# Shaping a nanobody against an antibiotic biosynthesis monooxygenase

Our target is an antibiotic biosynthesis monooxygenase from Actinomycetes, possibly one domain of it. The site combines a helical surface with neighbouring strands and loops.

Target sequence: MALIRTTRFTADPAEADTVLERRRQLLEALRAAFAGPTETRLIRVDERTWVDMWRWDSHETLRAALDGAPRLSEATAAFAVARDVSAEQGDVVDEDVWAG

Starting nanobody: EVQLLESGGGLVQPGGSLRLSCAASGFSVSDYATSWVRQAPGKGPEWVSGISGDNGATYYARSVKGRFTISRDNSKNTLYLQMNSLRAEDTAVYYCARLDLSSLPPSSSGNFAYRGQGTLVTVSS

Predicted starting complex, target first:
Amino acid sequence: MALIRTTRFTADPAEADTVLERRRQLLEALRAAFAGPTETRLIRVDERTWVDMWRWDSHETLRAALDGAPRLSEATAAFAVARDVSAEQGDVVDEDVWAG
Amino acid sequence: EVQLLESGGGLVQPGGSLRLSCAASGFSVSDYATSWVRQAPGKGPEWVSGISGDNGATYYARSVKGRFTISRDNSKNTLYLQMNSLRAEDTAVYYCARLDLSSLPPSSSGNFAYRGQGTLVTVSS
Repeated sequence: MALIRTTRFTADPAEADTVLERRRQLLEALRAAFAGPTETRLIRVDERTWVDMWRWDSHETLRAALDGAPRLSEATAAFAVARDVSAEQGDVVDEDVWAG
Repeated sequence: EVQLLESGGGLVQPGGSLRLSCAASGFSVSDYATSWVRQAPGKGPEWVSGISGDNGATYYARSVKGRFTISRDNSKNTLYLQMNSLRAEDTAVYYCARLDLSSLPPSSSGNFAYRGQGTLVTVSS
């Protein structure tokens, strides 16, 4: 069953470009090593606050990535600029994409 | 079993130095991102510094950059924090921690689990 893990964090506004670049590098490294995330959406709530939503095809694929990511330097780099980190996750029980 | 044991804290005057140590067991410090987190009285946890598992890259909070140095000795499986130019606001209990993304953290120290009892650093005249 697909699920979304959502991470909320704060960062120094002066480091916003660094947040984006380190996120890109982390996604690249994760996708090279693991089966996902399959879709992501990053929201900037205000100058300091971000919400990042990552979709995974299964609990198993998410678990493998969560267990392995702490070994990646890209993960260390990303968490070095993110503060006040919280996360939640849940199963996708309905979705609707308007293709136009 | 993952265990982390901090030591090296104490009372020091402003401008002074201390070196903290963290003996790790149950995992290799060369394999996992590890960090120092501190908690001042009445405040939430604050990430201080981290070191990546694979390539040893180091990262620092703005409040400590240029004053603190994280390092490790892989042969002793030990993490260090060299603290120079200490200030009163550095007073806190210091914990070493391993990055753990498998839990759903509700707090600012969030993704750093597996920490010991900590070592107290007091910076005071």

Every structure and change in binding here is computed, with nothing measured. Numbering runs sequentially along each chain rather than by an antibody scheme, and residues belong to the binder unless marked as the target's.

At the start, CDR1 sits against target Pro70 and Arg71, while CDR2 lies along the helix bearing target Ser73 and Thr76. CDR3 reaches over target Phe79 toward target Glu88. Each round modifies the best design so far, which we call the parent.

## Round 1: p.Asn55Gly/p.Leu99Ile

We begin with two replacements. Asn55 in CDR2, which grazes target Ser73, becomes glycine, and Leu99 in CDR3, resting on target Pro70, becomes isoleucine.

Predicted affinity is far lower, and no reliable binding arrangement emerges. Glycine may loosen CDR2, or isoleucine's branch near the backbone may crowd CDR3; we cannot separate the two.

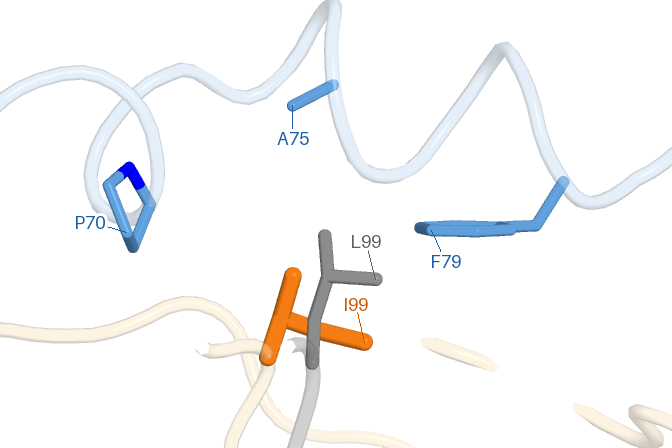
Here is p.Leu99Ile, with the old side chain gray, the new one orange, and target Pro70, Ala75 and Phe79 blue. Dashes in these pictures mark polar contacts in a single prediction; some don't hold up in repeat predictions, and the text doesn't count them.

## Round 2: p.Tyr32His/p.Pro105Ser

Tyr32 in CDR1 lies against target Pro70 and Arg71, hydrogen bonding to the latter, while Pro105 in CDR3 brushes target Ala87. They become histidine and serine.

The pair is predicted to bind better and becomes the parent. His32 keeps only target Pro70, and Ser105 has no lasting partner. Ser107 gains a backbone hydrogen bond with target Val85, which Asn111 now also contacts, while Leu104 leaves target Glu88. Removing proline may let CDR3 resettle, though either replacement could be responsible.

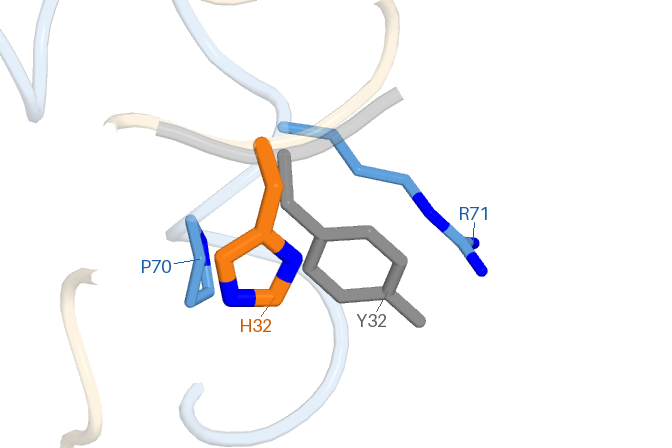
Target Pro70 and Arg71 appear beside p.Tyr32His.

## Round 3: p.Asn111Gly

Now glycine removes the side chain of Asn111 in CDR3, which rests on target Phe79 and Val85.

Predicted affinity is higher, so we keep it. Gly111 only skims target Val85, and Ser107 loses its backbone bond, so the contacts do not explain the gain. Perhaps a short polar side chain suits this hydrophobic patch poorly.

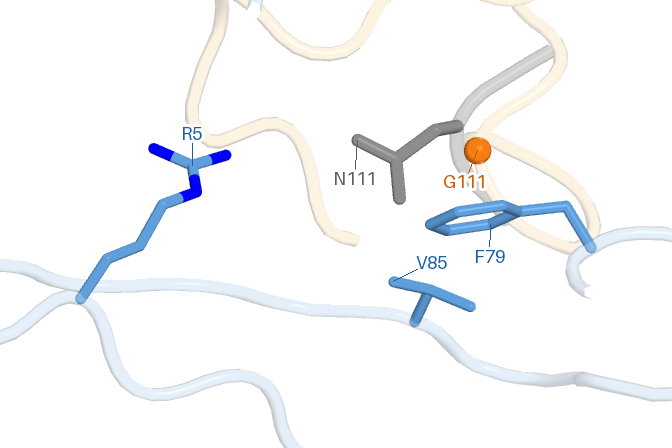
We see p.Asn111Gly with target Arg5, Phe79 and Val85.

## Round 4: p.Gly110Ser/p.Gly111Glu

Two adjacent glycines become serine and glutamate. Gly110 lightly touches target Phe79 and target Ala82 through Val85; Gly111 grazes only that valine.

This version is predicted to bind better, and both replacements carry forward. Ser110 merely brushes target Val85, but Glu111 settles against target Phe79 and Val85. Ser105 gains a backbone hydrogen bond with target Ala87, Pro106 meets target Glu88, and Ser108 meets target Ser86, although Asp54 lets go of target Arg71 and Leu72. Losing two glycines may steady the loop, and glutamate's carbon stem may cover the patch while holding its charge clear.

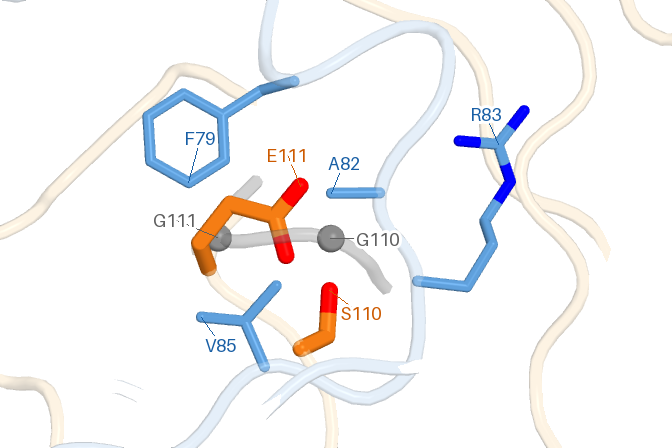
Target Phe79, Ala82, Arg83 and Val85 accompany p.Gly110Ser/p.Gly111Glu.

## Round 5: p.His32Tyr

Next, His32, which leans on target Pro70, returns to tyrosine.

Predicted affinity is lower, and histidine stays. Tyrosine keeps target Pro70 and recovers both its packing and its hydrogen bond with target Arg71, so extra contacts need not help. This isolated comparison favors histidine, possibly because the larger ring or a pinned arginine carries a cost.

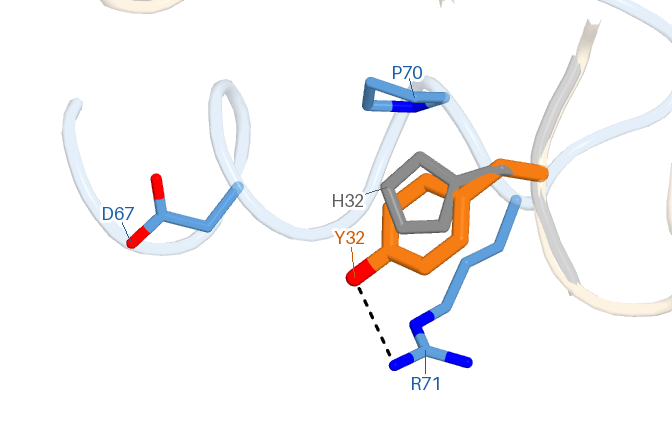
This view shows p.His32Tyr with target Asp67, Pro70 and Arg71.

## Round 6: p.Ser102Asp

Ser102 in CDR3 hydrogen bonds to target Asp67. What happens with aspartate here?

The variant is predicted to bind worse. Asp102 forms a salt bridge with target Arg63 and contacts target Leu66, but it also puts negative charge beside target Asp67. Trading a hydrogen bond for that repulsion probably outweighs the bridge, and we keep serine.

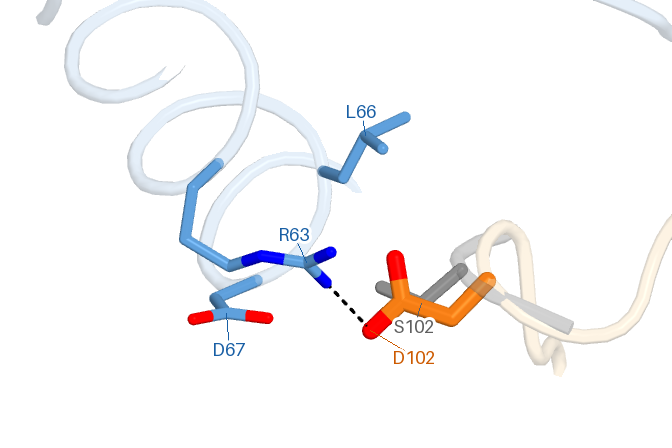
Target Arg63, Leu66 and Asp67 are drawn around p.Ser102Asp.

## Round 7: p.Ala33Asn/p.Ser110Gly

Ala33 in CDR1 shares a backbone hydrogen bond with target Pro70 and sits against target Thr76. It becomes asparagine, while Ser110, just touching target Val85, reverts to glycine.

Predicted affinity is much lower, with no trustworthy complex to inspect. Asparagine may be too large for alanine's close fit, though a more flexible CDR3 could contribute.

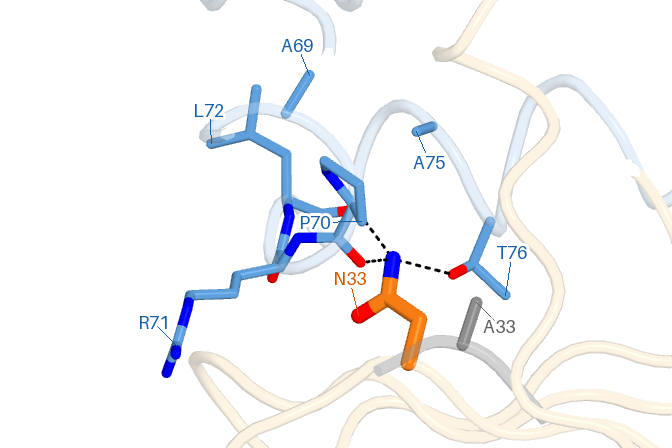
Here p.Ala33Asn appears among target residues including Pro70, Ala75 and Thr76.

## Round 8: p.Ser105Trp

Ser105 pairs its backbone with that of target Ala87. Tryptophan now takes its place.

The nanobody is predicted to bind far worse and cannot be placed on the target with confidence. One plausible reading is that the bulky ring keeps this stretch of CDR3 from lying along the target's strand.

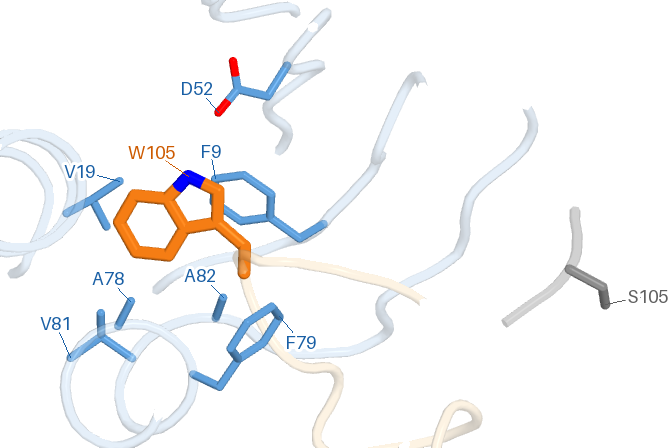
The p.Ser105Trp variant is laid onto the parent's pose, with target residues including Phe9, Val19 and Phe79.

## Round 9: p.Ile51Ser/p.Tyr59Ser

Two CDR2 residues become serine. Ile51 hardly reaches target Thr76, while Tyr59 spreads across target Arg22, Thr76, Ala77 and Ala80.

Here predicted affinity is far lower, and the binding geometry is uncertain. Serine presumably cannot supply tyrosine's broad surface, and losing isoleucine may also weaken the loop's internal support.

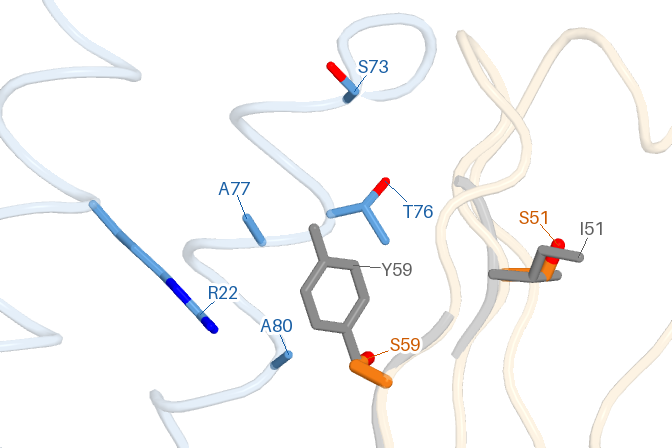
The p.Ile51Ser/p.Tyr59Ser variant is overlaid on the parent's pose beside target Arg22, Ser73, Thr76, Ala77 and Ala80.

## Round 10: p.Asn55Gly/p.Ser109Asp

Asn55, at the fringe of target Ser73, becomes glycine. In CDR3, Ser109, lightly touching target Asp84 and Val85, becomes aspartate.

The combination is predicted to bind much worse. Gly55 has no stable contact, Asp109 keeps serine's faint ones, and Ser108 leaves target Ser86. These small shifts hardly explain so large a loss.

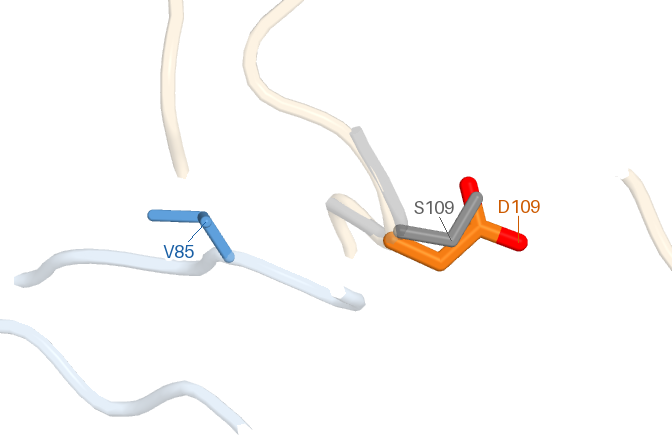
We see p.Ser109Asp next to target Val85.

## Round 11: p.Asp31Gln

Asp31 in CDR1 brushes target Pro70 and Arg71. Glutamine lengthens the side chain and removes its charge.

Predicted affinity is essentially unchanged, so the parent remains the design from round 4. Gln31 grazes only target Arg71, and Ser108 loses target Ser86. Position 31 seems too peripheral for this replacement to matter.

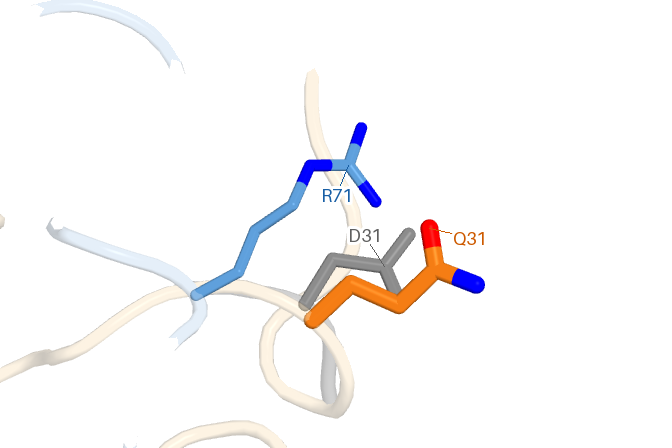
Target Arg71 is shown with p.Asp31Gln.

## Round 12: p.Glu111Pro

We return to Glu111, lying against target Phe79 and Val85, and put in proline.

This design is predicted to bind better and takes over as parent. Pro111 keeps both contacts. Ser108 leaves target Ser86, but new backbone hydrogen bonds join Ser109 to target Asp84 and Val85, and Ser110 to target Val85. Proline probably offers a nonpolar surface that asparagine, glycine and glutamate cannot match, while holding the neighbouring backbone ready to pair.

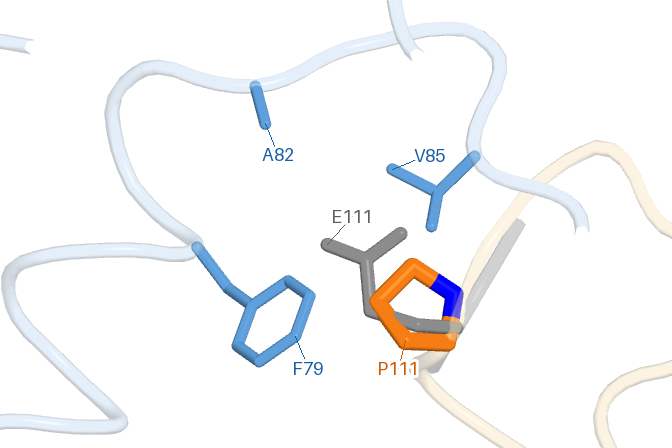
Here is p.Glu111Pro with target Phe79, Ala82 and Val85.

## Round 13: p.Ser109Asp

Ser109, now bonded through its backbone to target Asp84 and Val85, becomes aspartate on its own.

Predicted affinity is about the same, and serine stays. Both bonds survive, as we might expect when they do not use the side chain. This casts suspicion on p.Asn55Gly in round 10, a replacement also present in round 1, although the parents differ.

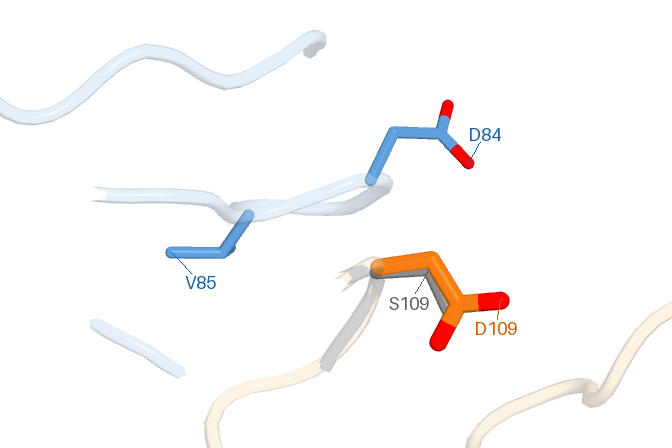
Target Asp84 and Val85 appear alongside p.Ser109Asp.

## Round 14: p.Leu101Phe

Leu101 in CDR3 nestles against target Leu66 and Phe79, with a backbone hydrogen bond to target Arg5. It becomes phenylalanine.

The result is predicted to bind far worse. Phe101 keeps those contacts and adds target Ala69, Pro70 and Ala75, but Leu99 loses target Phe79. The rigid ring may overfill the space and disturb the packing next door.

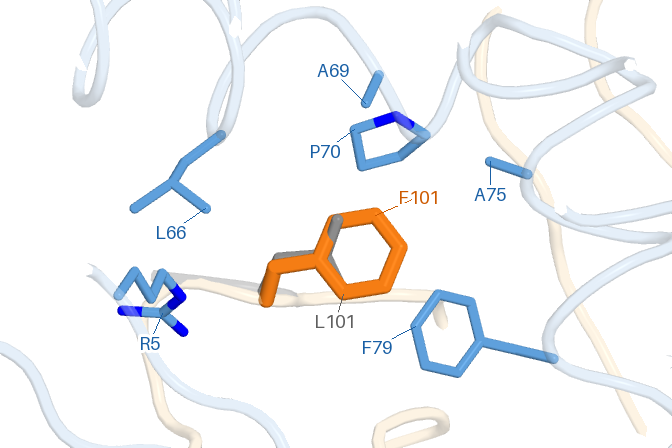
Around p.Leu101Phe are target Arg5, Leu66, Ala69, Pro70, Ala75 and Phe79.

## Round 15: p.Ser52Phe/p.Ser109Asp

Ser52 in CDR2, close against target Ser73 and Thr76, becomes phenylalanine. Ser109, paired with the backbone of target Asp84 and Val85, again becomes aspartate.

Predicted affinity is much lower. Both positions keep their partners, and contacts appear elsewhere, including Phe112 with target Thr76. However, His32 and Ala33 lose target Pro70, and Ala33 also loses target Thr76. Since p.Ser109Asp alone is neutral in this parent, the likely cause is phenylalanine wedging CDR1 away.

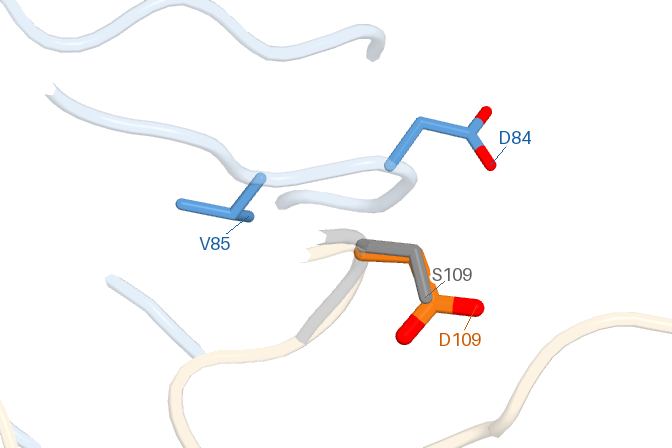
This close-up shows p.Ser109Asp with target Asp84 and Val85.

## Round 16: p.Gly53Arg/p.Tyr59Leu

In CDR2, Gly53 skims target Thr76, and Tyr59 covers target Arg22, Thr76, Ala77 and Ala80. They become arginine and leucine.

This pair is predicted to bind far worse. Arg53 lies against target Arg71 and hydrogen bonds to its backbone, but Leu59 retains only target Ala77. His32 and Ala33 lose their hold, despite new CDR3 contacts with target Ala75 and Ser86. Added bulk at 53, lost coverage at 59, or both may be responsible.

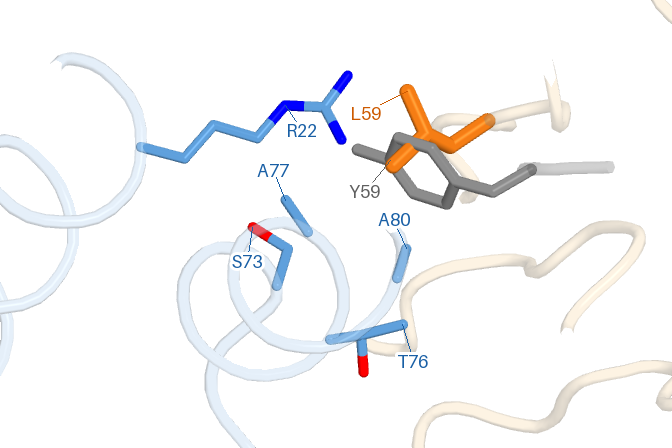
We see p.Tyr59Leu with target Arg22, Ser73, Thr76, Ala77 and Ala80.

## Round 17: p.Ser108Gln

Ser108 in CDR3 makes only glancing contact with target Val85 and Ser86. It becomes glutamine.

Predicted affinity is lower, so serine remains. Gln108 reaches target Asp84, while Ser110 loses its backbone bond with target Val85. The longer side chain may pull the loop out of alignment.

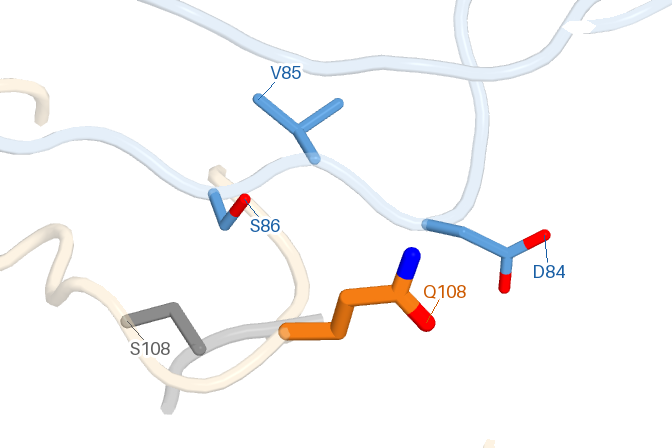
Target Asp84, Val85 and Ser86 are drawn with p.Ser108Gln.

## Round 18: p.Leu101Tyr

Now tyrosine replaces Leu101, which contacts target Leu66 and Phe79 and makes a backbone bond to target Arg5.

The variant is predicted to bind much worse, and no dependable complex emerges. A large ring with a polar tip probably fits this hydrophobic space poorly.

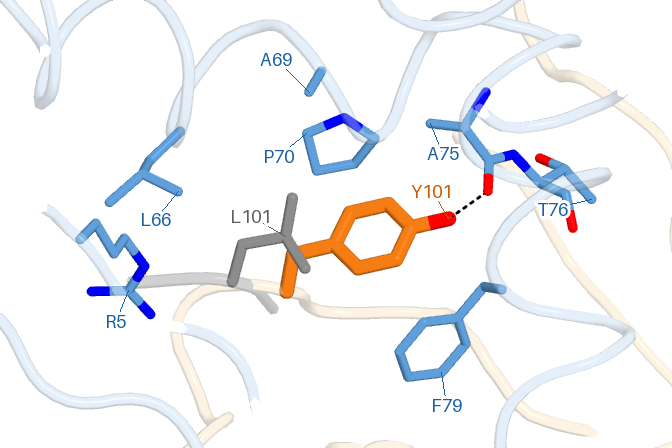
Here p.Leu101Tyr appears with target residues including Arg5, Leu66 and Phe79.

## Round 19: p.Leu101Trp

The same leucine, with its contacts to target Arg5, Leu66 and Phe79, becomes tryptophan.

Predicted affinity is far lower, and leucine stays. Trp101 preserves those contacts and adds target Trp54 and Ala69, but Phe112 loses target Phe79. All three aromatic replacements suggest that shape matters more here than added surface.

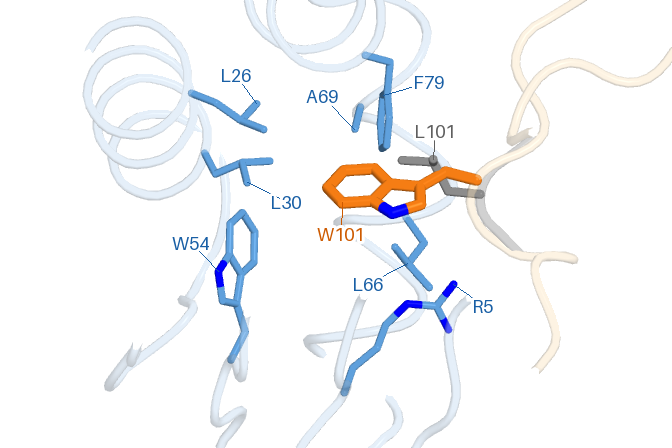
The view of p.Leu101Trp includes target Arg5, Trp54, Leu66, Ala69 and Phe79.

## The resulting design: p.Tyr32His/p.Pro105Ser/p.Gly110Ser/p.Asn111Pro

The best design overall comes from round 12. It is predicted to bind far better than the start, with a confidently modelled interface.

Final sequence: EVQLLESGGGLVQPGGSLRLSCAASGFSVSDHATSWVRQAPGKGPEWVSGISGDNGATYYARSVKGRFTISRDNSKNTLYLQMNSLRAEDTAVYYCARLDLSSLSPSSSSPFAYRGQGTLVTVSS

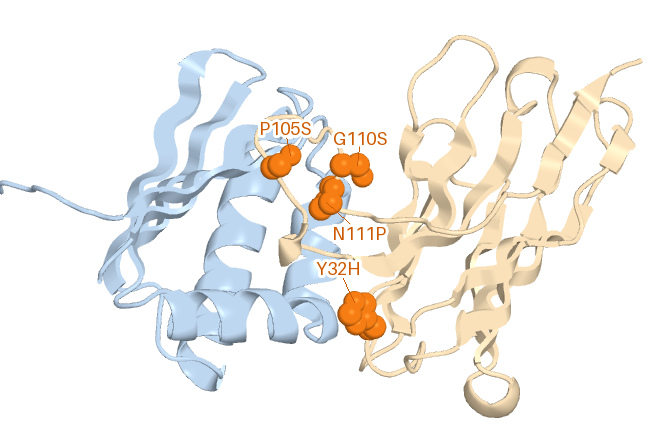
The whole complex shows the target in pale blue, the binder in pale orange, and side chains that differ from the start as orange spheres.

So what does this target want? The predictions favor closely fitted nonpolar residues around target Phe79, supplied by Leu99, Leu101, Pro111 and Phe112. Leucine is preferred at 101 and proline at 111. Along target Asp84 to Ala87, they favor backbone pairing through Ser105, Ser109 and Ser110, with aspartate tolerated at 109.

On the helical surface, the favored arrangement has histidine at 32, small residues at 33, 52 and 53, Asn55 hydrogen bonding to target Ser73, and tyrosine's broad ring at 59. Apart from histidine, these preferences rest on paired replacements and are less certain. The framework adds Trp47 against target Ala80 and Arg83, and salt bridges from Arg62 to target Asp12 and Glu15, though neither position is varied here.

For higher predicted affinity, avoid aromatic rings at 101, bulk at 52, 105 and 108, and negative charge beside target Asp67. Be wary of any new contact that costs the backbone pairing or the packing already in place.